# Changing a nanobody against a DUF4304 protein

The target is a DUF4304 domain-containing protein from Aeromicrobium wangtongii: MASSAQDAYEVLVEDFLSPALRDRDFKGSSGIYELPSASHWKRLSLQKSLYNDRDEIAFAANLLVVRRDLWDEMRARESMQHSVPRPGTLYNDPVEFMRLAPADDSDHWWQVSPRTDAASLAKDFMDLLDRFGIPWLDAKSA

The starting binder is a 114-residue nanobody (VHH): DVQLQESGGGLVQAGGSLRLSCAASGSIGYIFQIGWWRQAPGKEREFVARIGYDGGIDLADSVKGRFTISIDSAENTLALQMNRLKPEDTAVYYCFAFLSRSYWGQGTQVTVSS

Predicted structure:
Amino acid sequence: MASSAQDAYEVLVEDFLSPALRDRDFKGSSGIYELPSASHWKRLSLQKSLYNDRDEIAFAANLLVVRRDLWDEMRARESMQHSVPRPGTLYNDPVEFMRLAPADDSDHWWQVSPRTDAASLAKDFMDLLDRFGIPWLDAKSA
Amino acid sequence: DVQLQESGGGLVQAGGSLRLSCAASGSIGYIFQIGWWRQAPGKEREFVARIGYDGGIDLADSVKGRFTISIDSAENTLALQMNRLKPEDTAVYYCFAFLSRSYWGQGTQVTVSS
Repeated sequence: MASSAQDAYEVLVEDFLSPALRDRDFKGSSGIYELPSASHWKRLSLQKSLYNDRDEIAFAANLLVVRRDLWDEMRARESMQHSVPRPGTLYNDPVEFMRLAPADDSDHWWQVSPRTDAASLAKDFMDLLDRFGIPWLDAKSA
Repeated sequence: DVQLQESGGGLVQAGGSLRLSCAASGSIGYIFQIGWWRQAPGKEREFVARIGYDGGIDLADSVKGRFTISIDSAENTLALQMNRLKPEDTAVYYCFAFLSRSYWGQGTQVTVSS
């Protein structure tokens, strides 16, 4: 059992979410992931809320897709220093963004405590990703 | 939901400084990104500065070196320090927050006279 929500979150992410994402061909770790594509940036990032304490962390998942050539044009036009799209940035068209959530929701947050069953939470997360997230990434990069 | 209230706009001579503030309330701990955009008469609204949930800061090329963006977590306010102001900086400045949808303040006028 973790001694804090932060410890439990790290276990969830590193020992459960990252391996499950790797099984779906994502690369990355520590809440920042990419689905490799020659033509597009396809990224997934975990966002912790600012309401966290020792007993509770809330997090959401954010998805991003953009054609690599259009991204490079945007970078040059806006003198952007980062070679890849960053997790905490909302970009203009042509970058597409989605908050991972059930079909009828515009938002969704998972709650983590020291007593969280990481395997169960990771299963729920991956079920949503498989049903809504990956299909969206595929549709936007078709 | 969040509510955003800008303040600090006004008239200033070129070369001068202003500090804009944006008071944020509501579900602010869930903010993905918060920042400033501006709109001059007859022009499209344009990005000025932003801070993401990861702490990353971006500034528009036209304001780099002159503007600084920061958060005062004790006051739940976003600030934009604007130095060496130019007439081209004249615009209505909007506070903007994104959670899973966009929220805008009502704007504050900044006028820079030559």

The site spans target strands carrying Q47, N62, F97 and R99, and loops carrying S49 to Y51, P87 to L90 and S106 to W109. The binder's CDR1 loop runs along target Q47 to Y51, CDR2 meets P87 to L90, and CDR3 reaches L90, F97, R99 and D107. Residues are numbered sequentially along each chain, not by an antibody scheme.

All structures and outcomes here are computed predictions, not laboratory measurements. Each variant is built on and compared with the baseline, the best design so far.

## L99->F

What is the predicted effect of L99->F on binding? Positive, and the variant becomes the baseline.

Either residue at this CDR3 position hydrogen-bonds through its backbone to target R99, so the direct contact does not explain the gain. Elsewhere, binder I31 and S73 settle against target L50 and Y51 respectively, while CDR1 gives up its backbone hydrogen bonds to Y51.

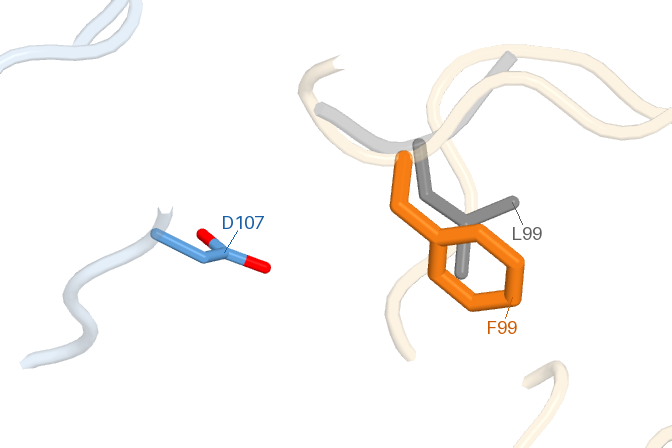
L99->F near target D107, with the old side chain gray, the new one orange and target residues blue. Throughout, dashed lines are the polar contacts of just the one model drawn; only those that persist from model to model count as bonds in the text.

## F32->I

Does F32->I do anything to binding? Yes, it is predicted to weaken it greatly.

In CDR1, F32 nestles against target N62, G88, T89, L90 and F97. With isoleucine, no reliable bound arrangement emerges. A shorter, branched side chain probably cannot cover the surface that the flat ring does.

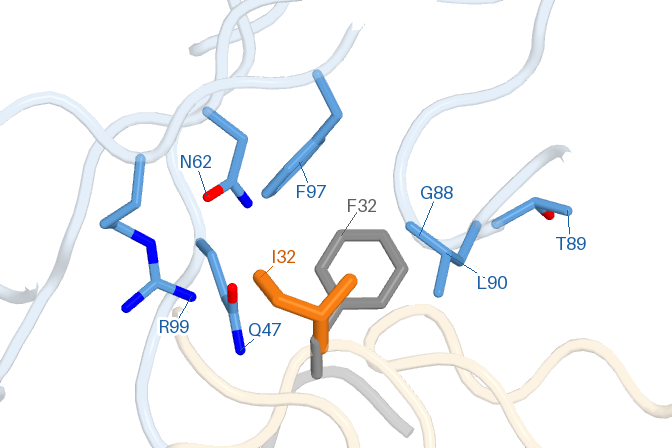
F32->I among target N62, G88, T89, L90 and F97.

## Y30->W and Y53->Q

How would affinity compare with both Y30->W and Y53->Q? It is predicted to be far lower.

Y30 in CDR1 rests on target S49 and W109. Y53 in CDR2 lies against target Q47, P87 and G88 and hydrogen-bonds to the P87 backbone. The variant cannot be placed with confidence. Extra bulk at 30, the missing ring at 53, or both could be responsible.

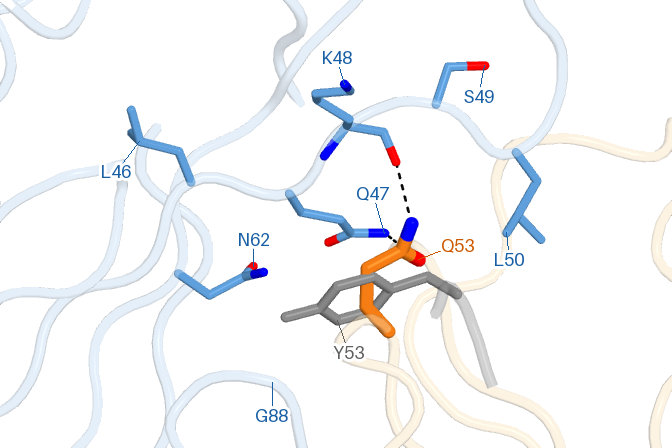
Y53->Q with target L46 to L50, N62 and G88.

## F32->M

Is the F32->M variant predicted to be the better binder? No, it is predicted to be much worse.

Methionine is hydrophobic and more flexible than isoleucine, yet it too yields no convincing complex. This suggests that the patch around target L90 and F97 needs the ring's shape as well as its hydrophobicity.

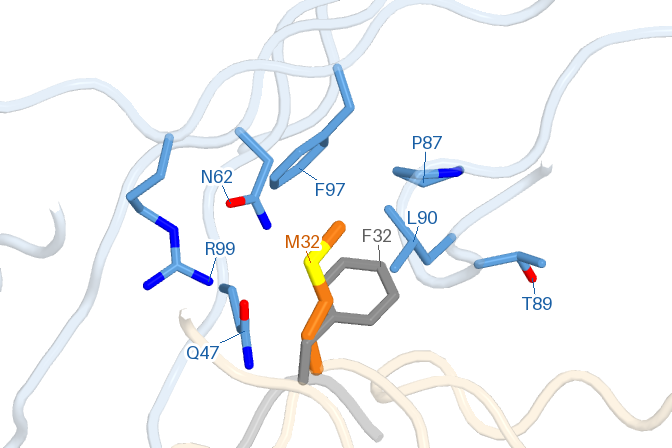
F32->M among target N62, T89, L90 and F97.

## G29->L

What is the expected effect of G29->L on binding? Negative.

Leucine keeps this CDR1 position's backbone hydrogen bond with target L50 and adds packing on L50 and Y51. Binder Y30 also reaches target A58, but binder S100 leaves target R99. A side chain here may carry a conformational cost that the added packing does not repay.

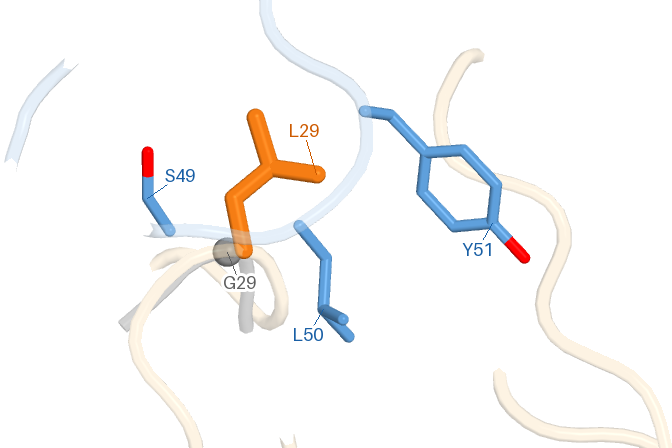
G29->L beside target S49, L50 and Y51.

## F99->E

Does F99->E affect binding at all? Yes, modelled binding weakens sharply.

The backbone hydrogen bond to target R99 disappears, and glutamate brings its negative charge close to target D107, making repulsion a likely cause. The contacts around target L50 and Y51 also revert to their starting pattern.

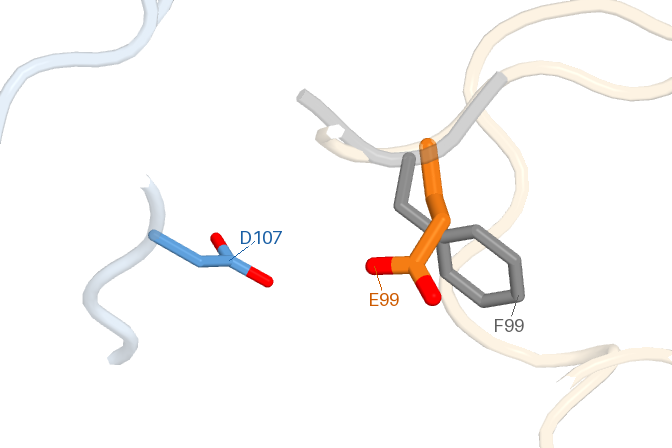
F99->E near target D107.

## I31->L

Imagine a variant differing only by I31->L: how would its affinity compare? It is predicted to be roughly unchanged, so the baseline stays.

Both isomers touch target L50 and hydrogen-bond to target Q47 through the CDR1 backbone. Binder Q33 gains a hydrogen bond to the target L90 backbone, without evident benefit.

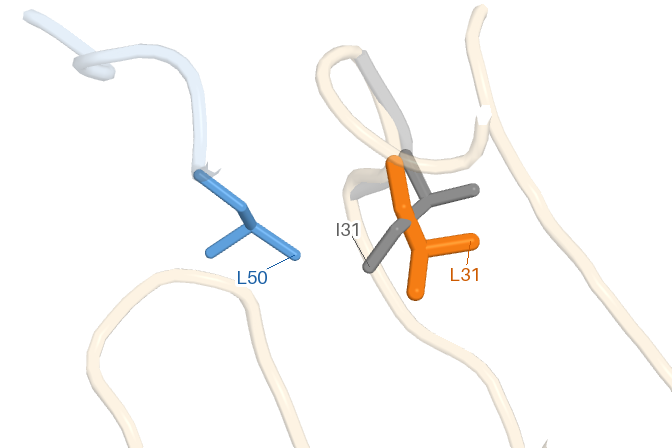
I31->L beside target L50.

## G29->M and Y30->L

Do G29->M and Y30->L together make a better binder? No, the prediction is worse.

M29 adds packing on target L50 and Y51, as leucine does. L30 retains tyrosine's contact with target W109 but loses S49. Either change could account for the decline.

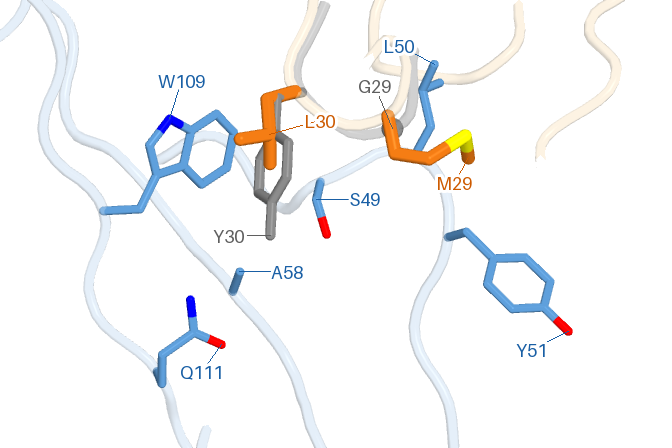
G29->M and Y30->L with target S49, L50, Y51 and W109.

## Q33->I and F96->S

What is the computed effect of Q33->I with F96->S on binding? Negative.

Q33 in CDR1 and F96 in CDR3 both lean on target L90. In the variant, I33 finds no lasting partner and S96 hydrogen-bonds to target N92. The binder shifts, bringing its I34, W37 and F47 onto the target and losing CDR1's backbone bonds to target Q47 and L50.

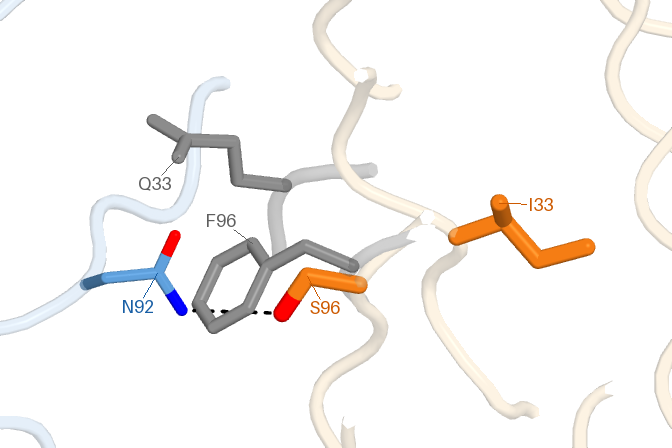
Q33->I and F96->S near target N92, with the old binder laid onto the new pose.

## Q33->L

Does Q33->L alone alter binding? Yes, it is predicted to weaken it severely.

Leucine also loses hold of target L90, and the binder shifts with the same contact gains and losses, even with its F96 intact. Glutamine may help set the binder's orientation in a way these aliphatic residues cannot.

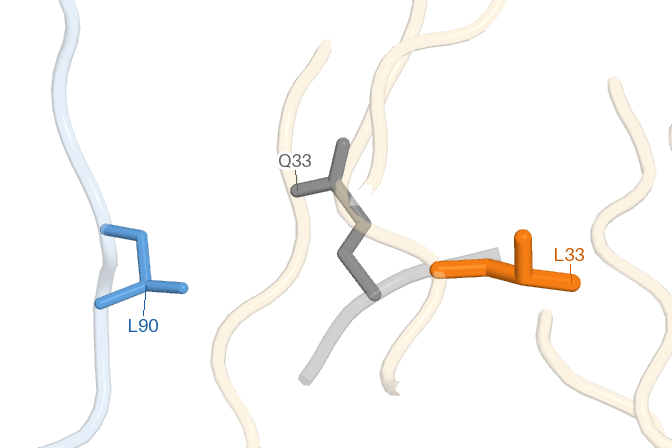
Q33->L near target L90.

## I28->M

How would affinity compare with only I28->M? It is expected to be comparable, and the change is not kept.

I28 in CDR1 only grazes target L50 and Y51. Methionine makes fuller contact with Y51, but that appears to add little.

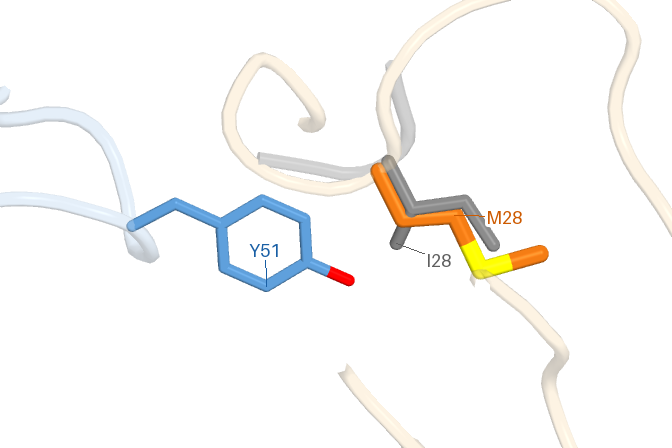
I28->M beside target Y51.

## S100->T

Is the S100->T variant predicted to bind better? Yes, and it becomes the baseline.

Both residues sit against target R99 and D107 from CDR3, though threonine lacks serine's hydrogen bond to the target S106 backbone. Its extra methyl group may improve the fit or steady the loop, but the contacts alone do not show why it wins.

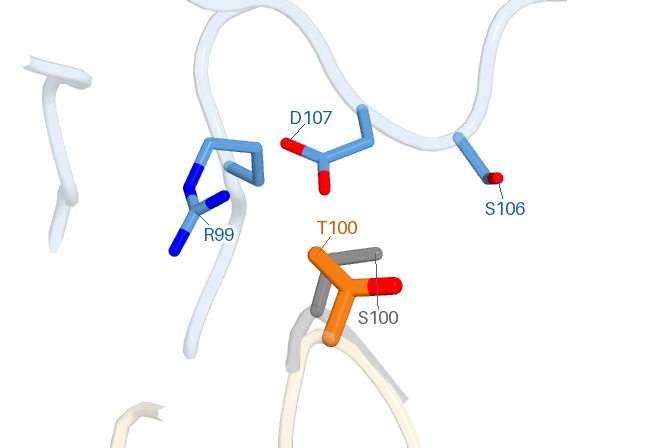
S100->T with target R99, S106 and D107.

## I31->V and G52->S

What is the modelled effect of I31->V with G52->S on binding? Positive, and both changes join the baseline.

In CDR2, G52 scarcely reaches target G88, whereas serine hydrogen-bonds to its backbone. V31 keeps the backbone bond to target Q47 but loses contact with L50, and binder framework residue I71 now meets target Y51. The new hydrogen bond is a plausible contributor, although neither change is tested alone.

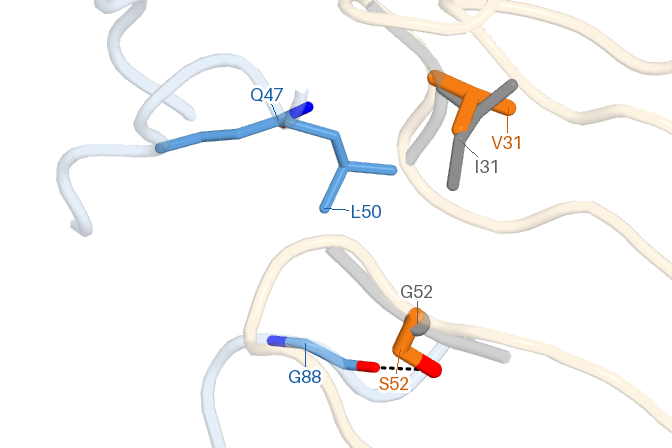
I31->V and G52->S with target Q47, L50 and G88.

## G29->R

Does G29->R do anything to binding? Not really: it is predicted to be neutral, so glycine stays.

Arginine preserves the backbone bond with target L50, hydrogen-bonds to S49, N52 and the Y51 backbone, and forms a salt bridge with E56. However, binder N76 loses its hydrogen bond to target Y51. The new polar contacts may merely offset that loss and the cost of fitting a side chain here.

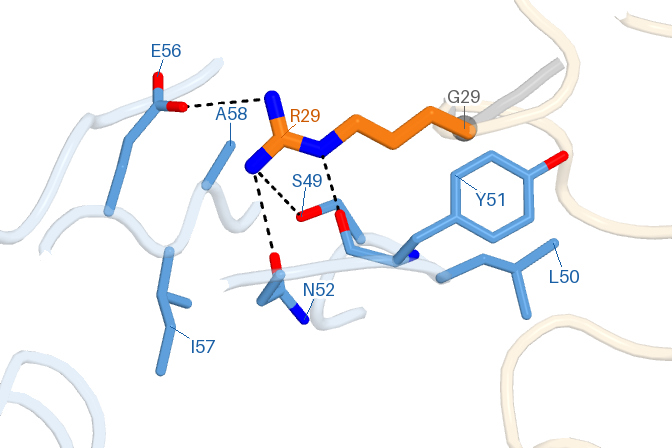
G29->R with target S49 to N52 and E56.

## D54->R

Suppose only D54->R is changed: how would affinity compare? It is predicted to be far lower.

D54 in CDR2 only brushes target P87 and G88, yet the variant has no dependable placement on the target. Such light contact does not explain the loss. Arginine's bulk, or its positive charge near target R86, might.

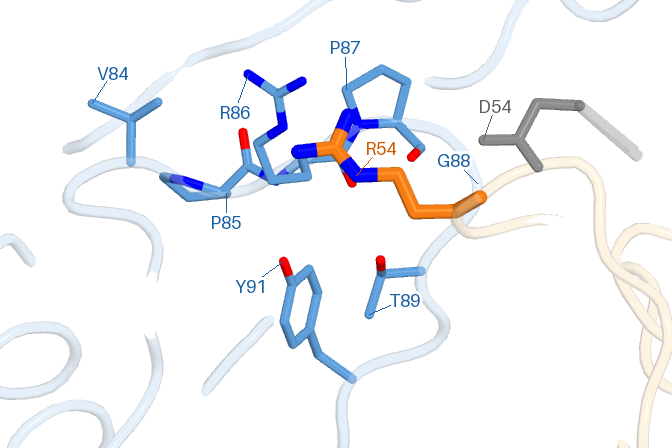
D54->R near target V84 to T89, with the variant laid onto the earlier design's pose.

## F99->E on the updated baseline

Is F99->E predicted to improve binding now that the binder carries V31, S52 and T100? No, it is predicted to worsen it.

F99 now makes only glancing contact with target R99, but glutamate again lands near target D107, and binder F96 loses its packing on target L90. A loss in both backgrounds supports charge repulsion as the cause.

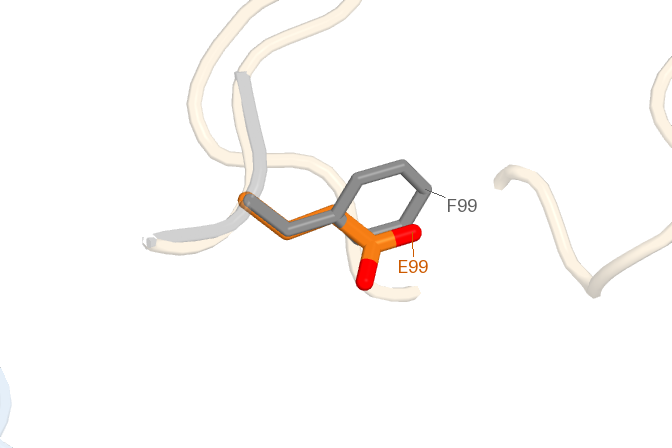
F99->E, with no target residue close enough to be drawn.

## The resulting design

The best design carries L99->F, S100->T, I31->V and G52->S. It is predicted to bind far better than the start, with a confidently modelled interface.

Its sequence is: DVQLQESGGGLVQAGGSLRLSCAASGSIGYVFQIGWWRQAPGKEREFVARISYDGGIDLADSVKGRFTISIDSAENTLALQMNRLKPEDTAVYYCFAFFTRSYWGQGTQVTVSS

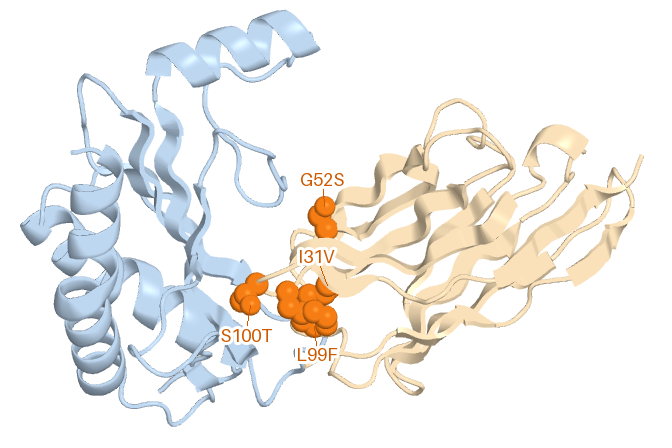
The final complex, with the target pale blue, the binder pale orange and side chains that differ from the start as orange spheres.

## What this target wants from a binder

The predictions favor an aromatic core: binder F32, F96 and F98 around target L90, binder Y53 against target Q47, P87 and G88, and binder Y30 on target W109. They also favor preserving the CDR1 backbone hydrogen bonds to target Q47, S49 and L50.

Around that core, the preferred binder has phenylalanine at 99, threonine at 100, and serine at 52 together with valine at 31. It retains Q33 and D54, although neither is a main contact in the final complex. Methionine at 28, arginine at 29 and leucine at 31 are tolerated without gain.

The predictions disfavor aliphatic replacements for binder F32 or Q33, leucine at 29, arginine at 54, and a negative charge at 99 beside target D107.